The target is a Flavobacteriales protein described as an N-terminal domain-containing protein, and the sequence here may be just one domain of it: MTDKQQQHIEKKKSLIALSKVAKEIQELEDEPRNINSILIEDFYSKGEHQEFNTFQEWIKQGKRVKKGEKAFLVWGRKRKSNQDQATAEPQTKEEKEFSFFPLCYLFSNAQVQTADAKN

Its site is largely helical, with hydrophobic side chains bordered by charged residues and loops. The binder is a nanobody, and our first lead is this starting sequence: QVQLVESGGGLVQAGGSLRLSCAASGIISSIRFTGWYRQAPGKERELVAGILSDSGRTYYADSVKGRFTISRDNAKNTVYLQMNSLKPEDTAVYYCAAFLGDPDPKAYWGQGTQVTVSS

A model of the two together, with the target as the first chain:
């Protein structure tokens, strides 16, 4: 297994673990938020980190991610064929539930700068 | 790395009160959410109450709303669960858990403290 493949597996396992507690919070809410909202609002948004977008969305706003910044992880759109892949048996209910979703990488407003600071 | 130590459990009559304490040590500045969980014999572990480190927002299971209060003392790095109007159904091992946010989401668990409510 390559270092990149191992890093991806560990990132996904870490997000599944955090998403388990996010789901527990969701189950206790009278008006439940989706999992990504709980991750962002309750776990990631702190101090200067208040607004989260993909790399491409920041570019559309005329901003770019600063060199060396580490992304915040959320779940992307479910892929139709993910469930058909031969994989190791999931160990928990949450691993089964989240295994169909790809990682989505977000950067906060504190991790970006104006792409062109002239004018 | 975070270490959690629960205390304050014991035997109490129905209608009585107990206060559980969860003292945190180690690298505690990264804790984003602290939860009290309980596990009764033959049941799955459930989140009873939780508190966010930043906002102080709290969550309660319906079965304990109005009777239990979670709170945090930042000076002592301790999270409390005040349990009032205790019922025999509250009998369980109570666990404290701390959840760290991104970029390195991790969970830490205490050893548990027994609460027994006699009728």
């Amino acid at each position: 297994m390559t270092d990149k493949q191992q890093q991806h597996i560990e990132k996904k396992k870490s997000l599944i673990a955090l998403s388990k507690v996010a789901k527990e919070i969701q189950e206790l809410e009278d008006e439940p938020r989706n999992i990504n909202s709980i991750l962002i609002e309750d776990f990631y948004s702190k101090g200067e980190h208040q607004e989260f977008n993909t790399f491409q969305e920041w570019i559309k706003q005329g901003k770019r991610v600063k060199k060396g910044e580490k992304a915040f992880l959320v779940w992307g759109r479910k892929r139709k064929s993910n469930q058909d892949q031969a994989t190791a048996e999931p160990q928990t209910k949450e691993e089964k539930e989240f295994s169909f979703f790809p990682l989505c990488y977000l950067f906060s407003n504190a991790q970006v700068q104006t792409a062109d600071a002239k004018n | 790395q975070v270490q959690l130590v629960e205390s304050g459990g014991g035997l109490v009559q129905a209608g009585g009160s107990l206060r559980l304490s969860c003292a945190a040590s180690g690298i505690i500045s990264s804790i984003r959410f602290t939860g009290w969980y309980r596990q009764a014999p033959g049941k799955e572990r459930e989140l009873v109450a939780g508190i966010l480190s930043d906002s102080g927002r709290t969550y309660y299971a319906d079965s304990v709303k109005g009777r239990f209060t979670i709170s945090r003392d930042n000076a002592k790095n301790t999270v409390y669960l005040q349990m009032n109007s205790l019922k025999p159904e509250d009998t369980a091992v109570y666990y404290c858990a701390a959840f760290l946010g991104d970029p390195d989401p991790k969970a830490y668990w205490g050893q548990g403290t027994q609460v027994t409510v006699s009728s």

All structures and binding effects here are predictions, and none has been measured. Residues are numbered sequentially along each chain, without an antibody scheme, and every change is in the binder.

Problem: In CDR3, p.Phe99Leu would impair recognition of the target. True?

Solution: Not true; predicted recognition stays steady. Phe99 rests against target Val21, while leucine also reaches target Leu18 and Phe43, and binder Asp104 gains a salt bridge to target Lys70. More contacts need not mean a better design, and the current lead stands.

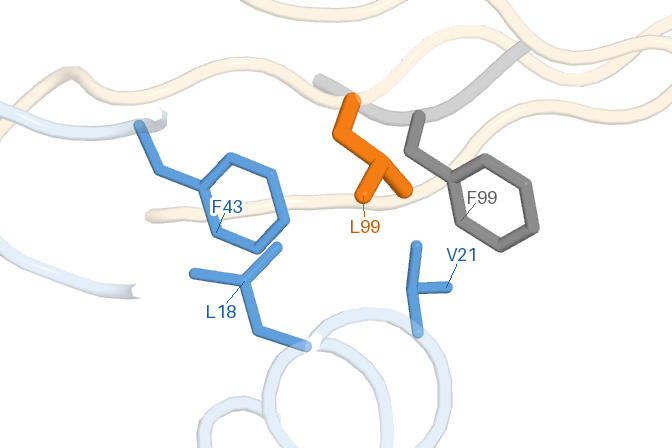
The change p.Phe99Leu, with the old side chain gray, the new one orange, and target Leu18, Val21 and Phe43 blue. Only one of the repeated predictions is pictured each time, with dashes for its possible hydrogen bonds; a bond that most other predictions lack is treated as absent in the text.

Problem: Please excuse the basic question, but what does p.Phe33Ser in CDR1 do to affinity?

Solution: It reduces predicted affinity. The ring covers target Val21, Ile25 and Phe43, whereas small, polar serine reaches only Phe43. Lost hydrophobic contact is the likely cost, so Phe33 stays.

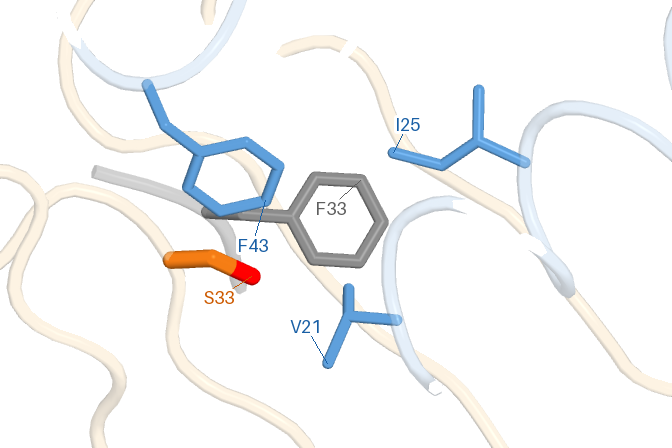
The change p.Phe33Ser beside target Val21, Ile25 and Phe43.

Problem: Is p.Pro103Glu in CDR3 neutral as far as binding goes?

Solution: Yes, it is predicted to be neutral. Both side chains lie against target Lys70, and glutamate forms no salt bridge despite its opposite charge. The current lead keeps proline.

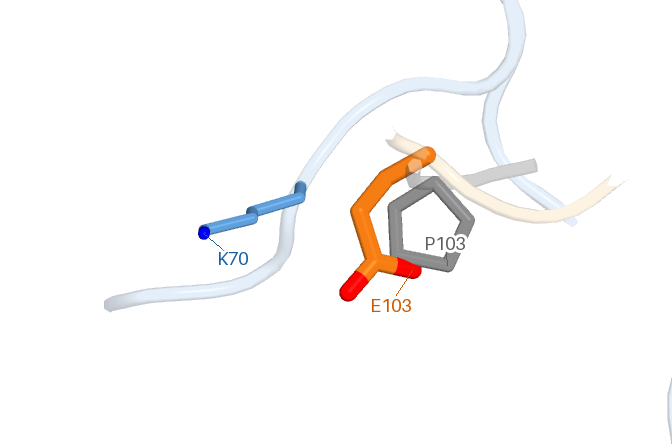
The change p.Pro103Glu beside target Lys70.

Problem: In CDR2, p.Arg57Met would impair recognition. True?

Solution: Not true; modelled recognition holds, and the current lead is unchanged. Arginine pairs with target Asp42 but sits near positive target Arg33. Methionine makes no lasting contact, so losing both attraction and repulsion may even out. Binder Asp54 also gains a salt bridge to target Lys46.

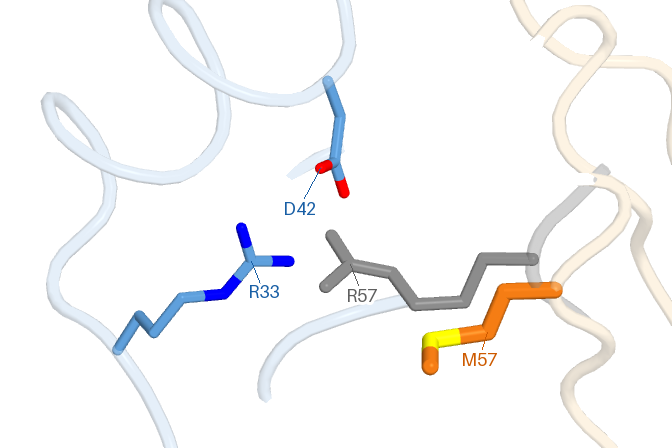
The change p.Arg57Met beside target Arg33 and Asp42.

Problem: What does p.Arg32Gly in CDR1 do to affinity?

Solution: It leaves computed affinity about the same. Arginine leans on target Phe43 and Lys46 and hydrogen-bonds to the Phe43 backbone; glycine only grazes target Asp42 and Lys46. Relief of repulsion from Lys46, plus a new backbone hydrogen bond from binder Ser30 to that lysine, may compensate. Arg32 stays.

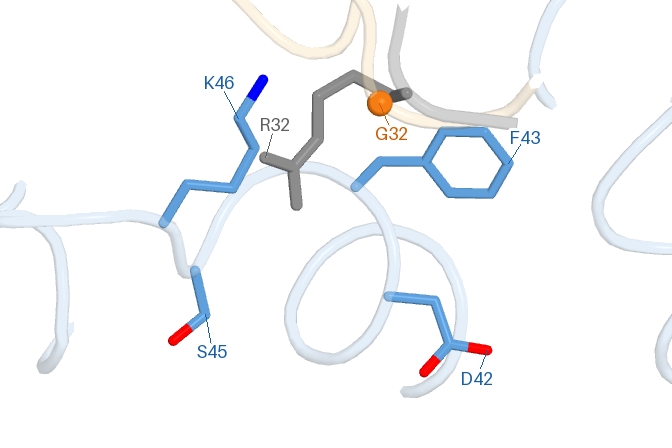
The change p.Arg32Gly beside target Asp42, Phe43, Ser45 and Lys46.

Problem: Is p.Asp54Thr in CDR2 neutral for binding?

Solution: Yes, in the prediction. Aspartate merely brushes target Ser45 and Lys46, and threonine finds no stable partner, so little seems at stake. Binder Phe99 picks up target Leu18, but the current lead stands.

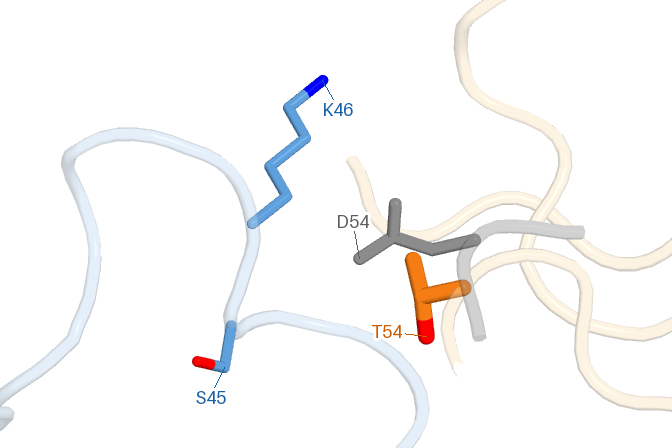
The change p.Asp54Thr beside target Ser45 and Lys46.

Problem: In CDR2, p.Tyr59Arg would impair recognition. True?

Solution: True, predicted recognition is impaired. Tyrosine lies across target Ile25, Leu28 and Glu29 and hydrogen-bonds to target Arg33 and Asp42. Arginine keeps Ile25 and forms a salt bridge with Asp42, but brings positive charge near Arg33. The bridge apparently cannot repay the lost fit and added repulsion, so Tyr59 stays.

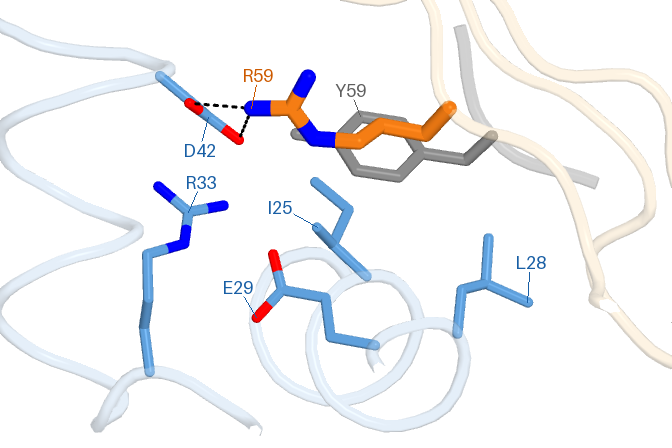
The change p.Tyr59Arg beside target Ile25, Leu28, Glu29, Arg33 and Asp42.

Problem: What does p.Phe99Ile in CDR3 do to affinity?

Solution: It leaves expected affinity alone. Isoleucine retains the ring's contact with target Val21 and adds target Leu18. Like leucine, it suggests that hydrophobicity matters here more than aromaticity. The current lead is unchanged.

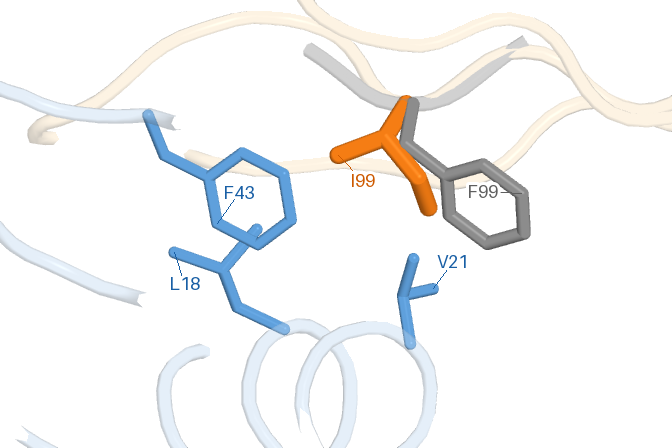
The change p.Phe99Ile beside target Leu18, Val21 and Phe43.

Problem: Is p.Asp102Asn in CDR3 a neutral change?

Solution: Yes, modelled binding is much the same. Aspartate skims target Tyr44 and Phe72. Asparagine, whose amide can donate a hydrogen bond, settles against Tyr44 and bonds to the backbone of target Ala71. This brings no clear advantage, and Asp102 remains.

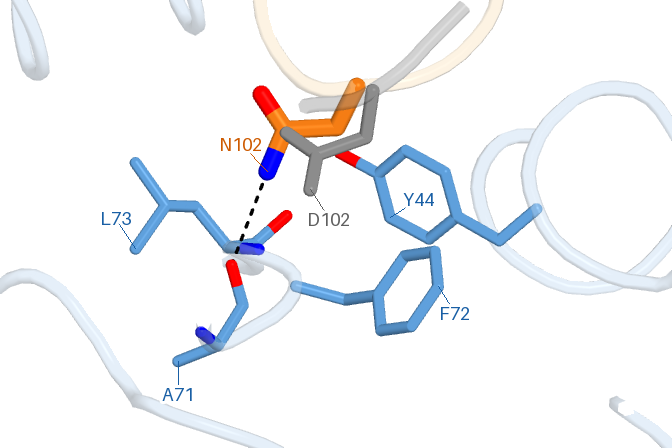
The change p.Asp102Asn beside target Tyr44, Ala71, Phe72 and Leu73.

Problem: In CDR3, p.Phe99Arg would impair recognition. True?

Solution: True, computed recognition suffers. Arginine still meets target Val21, as the ring does, but binder Tyr37 no longer rests against target Glu24. A charge probably sits poorly on this hydrophobic surface, and Phe99 stays.

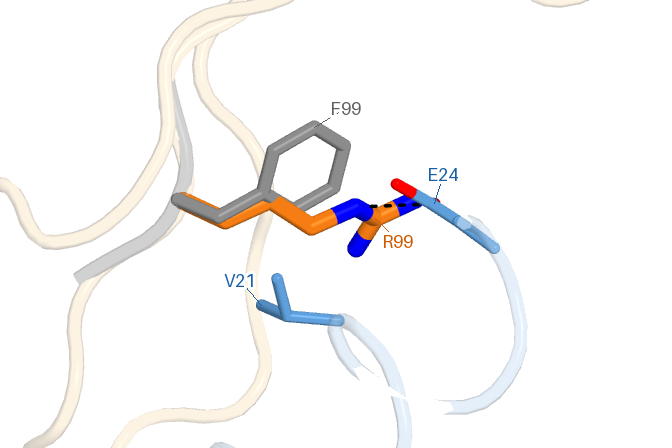
The change p.Phe99Arg beside target Val21 and Glu24, with the old binder laid onto the new pose.

Problem: Another basic question: what does p.Ser29Thr in CDR1 do to affinity?

Solution: Predicted affinity hardly moves. Serine has only a glancing contact with target Lys46, while threonine hydrogen-bonds to it through the binder backbone, suggesting that the side chain matters little. Ser29 stays.

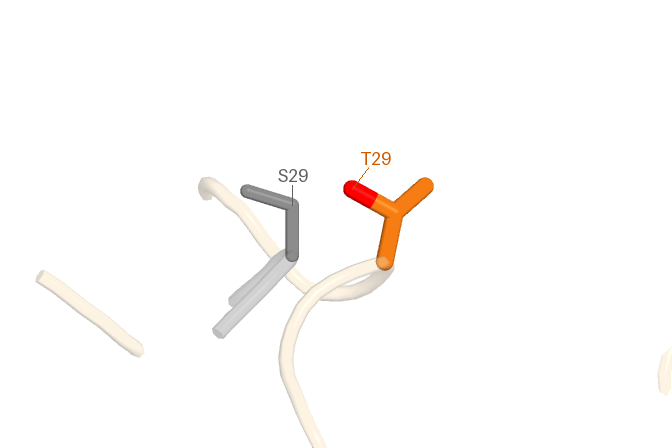
The change p.Ser29Thr, with no target residue near enough to draw.

Problem: Is p.Phe99Lys in CDR3 neutral for binding?

Solution: No, it is predicted to be detrimental. Both residues touch target Val21, so the contacts alone do not explain it. Since arginine also hurts while leucine and isoleucine do not, the cost of burying positive charge is a reasonable inference. The current lead stands.

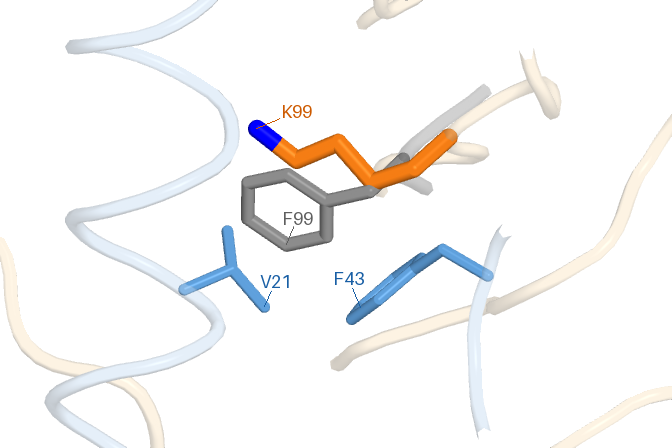
The change p.Phe99Lys beside target Val21 and Phe43.

Problem: In CDR2, p.Leu52His would impair recognition. True?

Solution: Not true; predicted recognition improves. Leucine simply abuts target Asp42, whereas histidine also hydrogen-bonds to its backbone. A polar ring seems better suited to this polar spot, even though binder Pro105 loses touch with target Ser14. This design becomes the current lead.

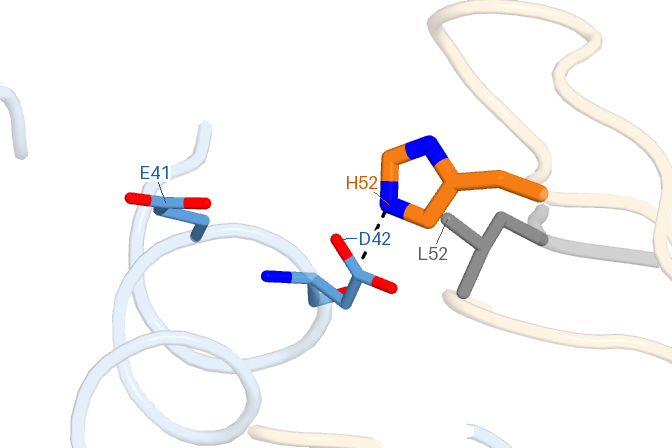
The change p.Leu52His beside target Glu41 and Asp42.

Problem: With His52 in place, what does p.Arg32Tyr in CDR1 do to affinity?

Solution: It greatly reduces predicted affinity. Tyrosine keeps contact with target Phe43 and Lys46 and adds Tyr44, but loses arginine's hydrogen bonds to the target backbone at Phe43 and Ser45. Binder Ile31 and Asp54 now engage Lys46, and binder Arg57 switches its salt bridge from target Glu29 to Asp42. Because glycine is tolerated in the earlier lead, lost bonds seem an incomplete explanation; the rigid ring may unsettle its neighbours. Arg32 stays.

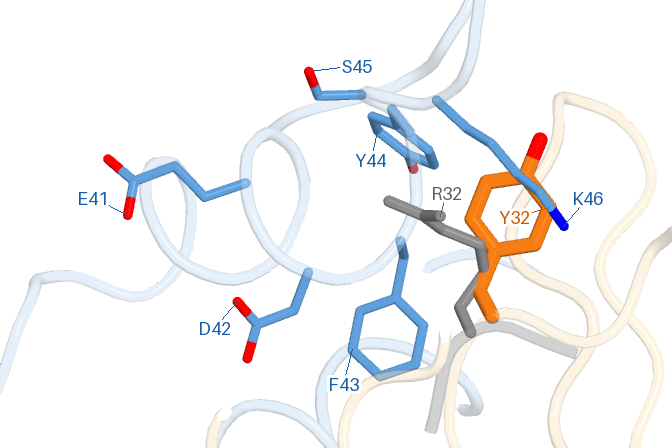
The change p.Arg32Tyr beside target Glu41 through Lys46.

Problem: Is p.Pro105Phe in CDR3 neutral as far as binding goes?

Solution: No, it is modelled as beneficial. Proline touches target Leu18, while phenylalanine spans both Ala17 and Leu18, plausibly covering more of the hydrophobic helix face. Phe105 joins His52 in the current lead.

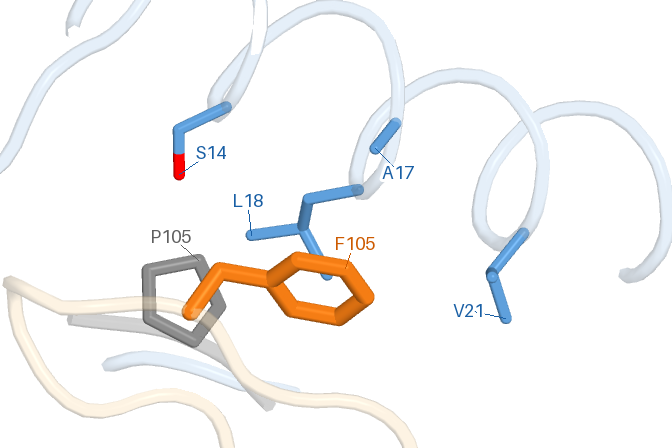
The change p.Pro105Phe beside target Ser14, Ala17, Leu18 and Val21.

Problem: At the same position, p.Phe105Ile would impair recognition. True?

Solution: Not true; expected recognition stays steady. Isoleucine gives up target Ala17 and Leu18, but binder Asp102 forms a salt bridge with target Lys70, and binder Pro103 trades target Phe72 for contact and a backbone hydrogen bond with target Ser14. The loop may be compensating, or replacing proline may itself account for part of the earlier gain. Phe105 remains.

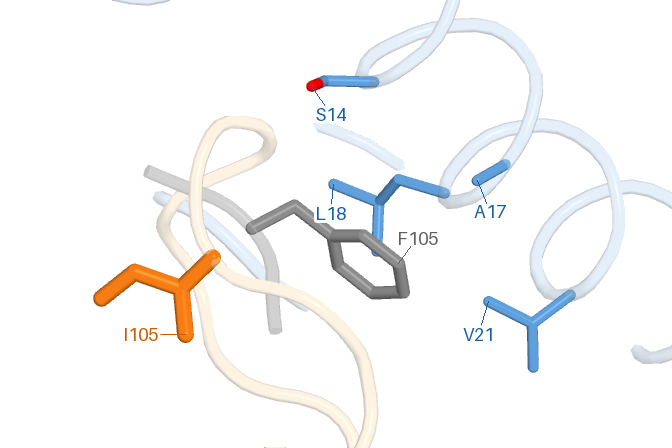
The change p.Phe105Ile beside target Ser14, Ala17, Leu18 and Val21.

Problem: What does p.Pro103Phe in CDR3 do to affinity?

Solution: It raises predicted affinity. Proline meets target Lys70 and Phe72, and phenylalanine adds target Ala71. Binder Phe105 gains a backbone hydrogen bond to target Ser14, while binder Asp104 loses its salt bridge to Lys70. Since glutamate here is neutral in the earlier lead, the broad nonpolar ring probably helps. The change is carried forward.

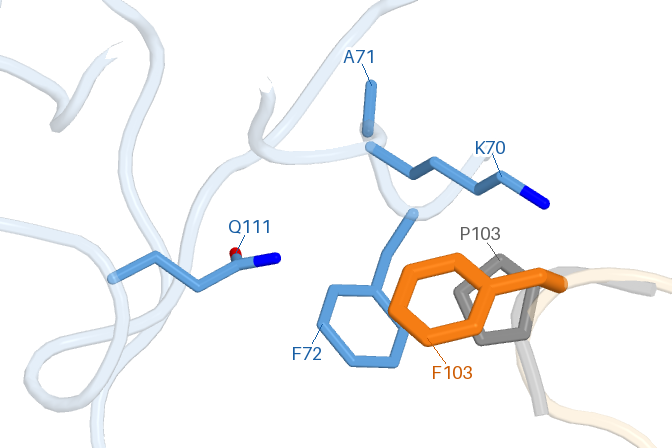
The change p.Pro103Phe beside target Lys70, Ala71, Phe72 and Gln111.

The best design overall combines p.Leu52His, p.Pro103Phe and p.Pro105Phe. It is predicted to be far better than the start, with a confidently modelled interface: QVQLVESGGGLVQAGGSLRLSCAASGIISSIRFTGWYRQAPGKERELVAGIHSDSGRTYYADSVKGRFTISRDNAKNTVYLQMNSLKPEDTAVYYCAAFLGDFDFKAYWGQGTQVTVSS

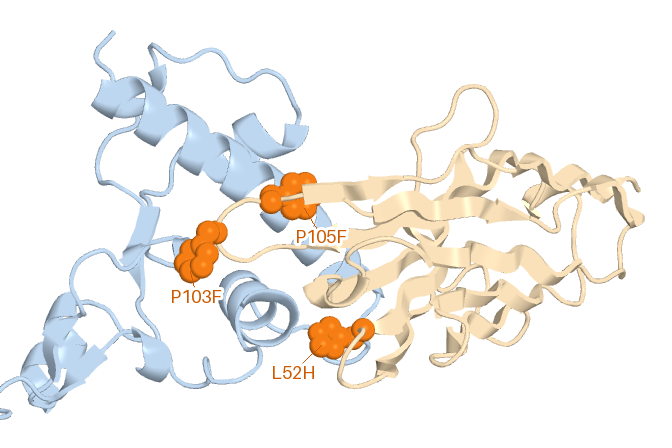
The whole final complex, with the target pale blue, the binder pale orange, and side chains that differ from the start as orange spheres.

So what does this target want from a binder? The predictions favor hydrophobic cover along the target helix from Ala17 to Leu28, supplied by binder Phe33, a nonpolar residue at 99, and phenylalanine at 105, where isoleucine is tolerated. They also favor a ring at binder 103 against target Lys70 to Phe72. Around target Asp42 they prefer side chains that both fit closely and hydrogen-bond, namely binder His52 and Tyr59. Binder framework residues Tyr37, Leu47 and Lys65 meet target Glu24, Leu28 and Asp30, though no trial tests them.

In the binder, the predictions disfavor serine at 33, positive charge at 59 or 99, and especially tyrosine at 32. The changes tried at 29, 54, 57 and 102 make little difference, and an extra hydrogen bond or salt bridge is no promise of better predicted binding.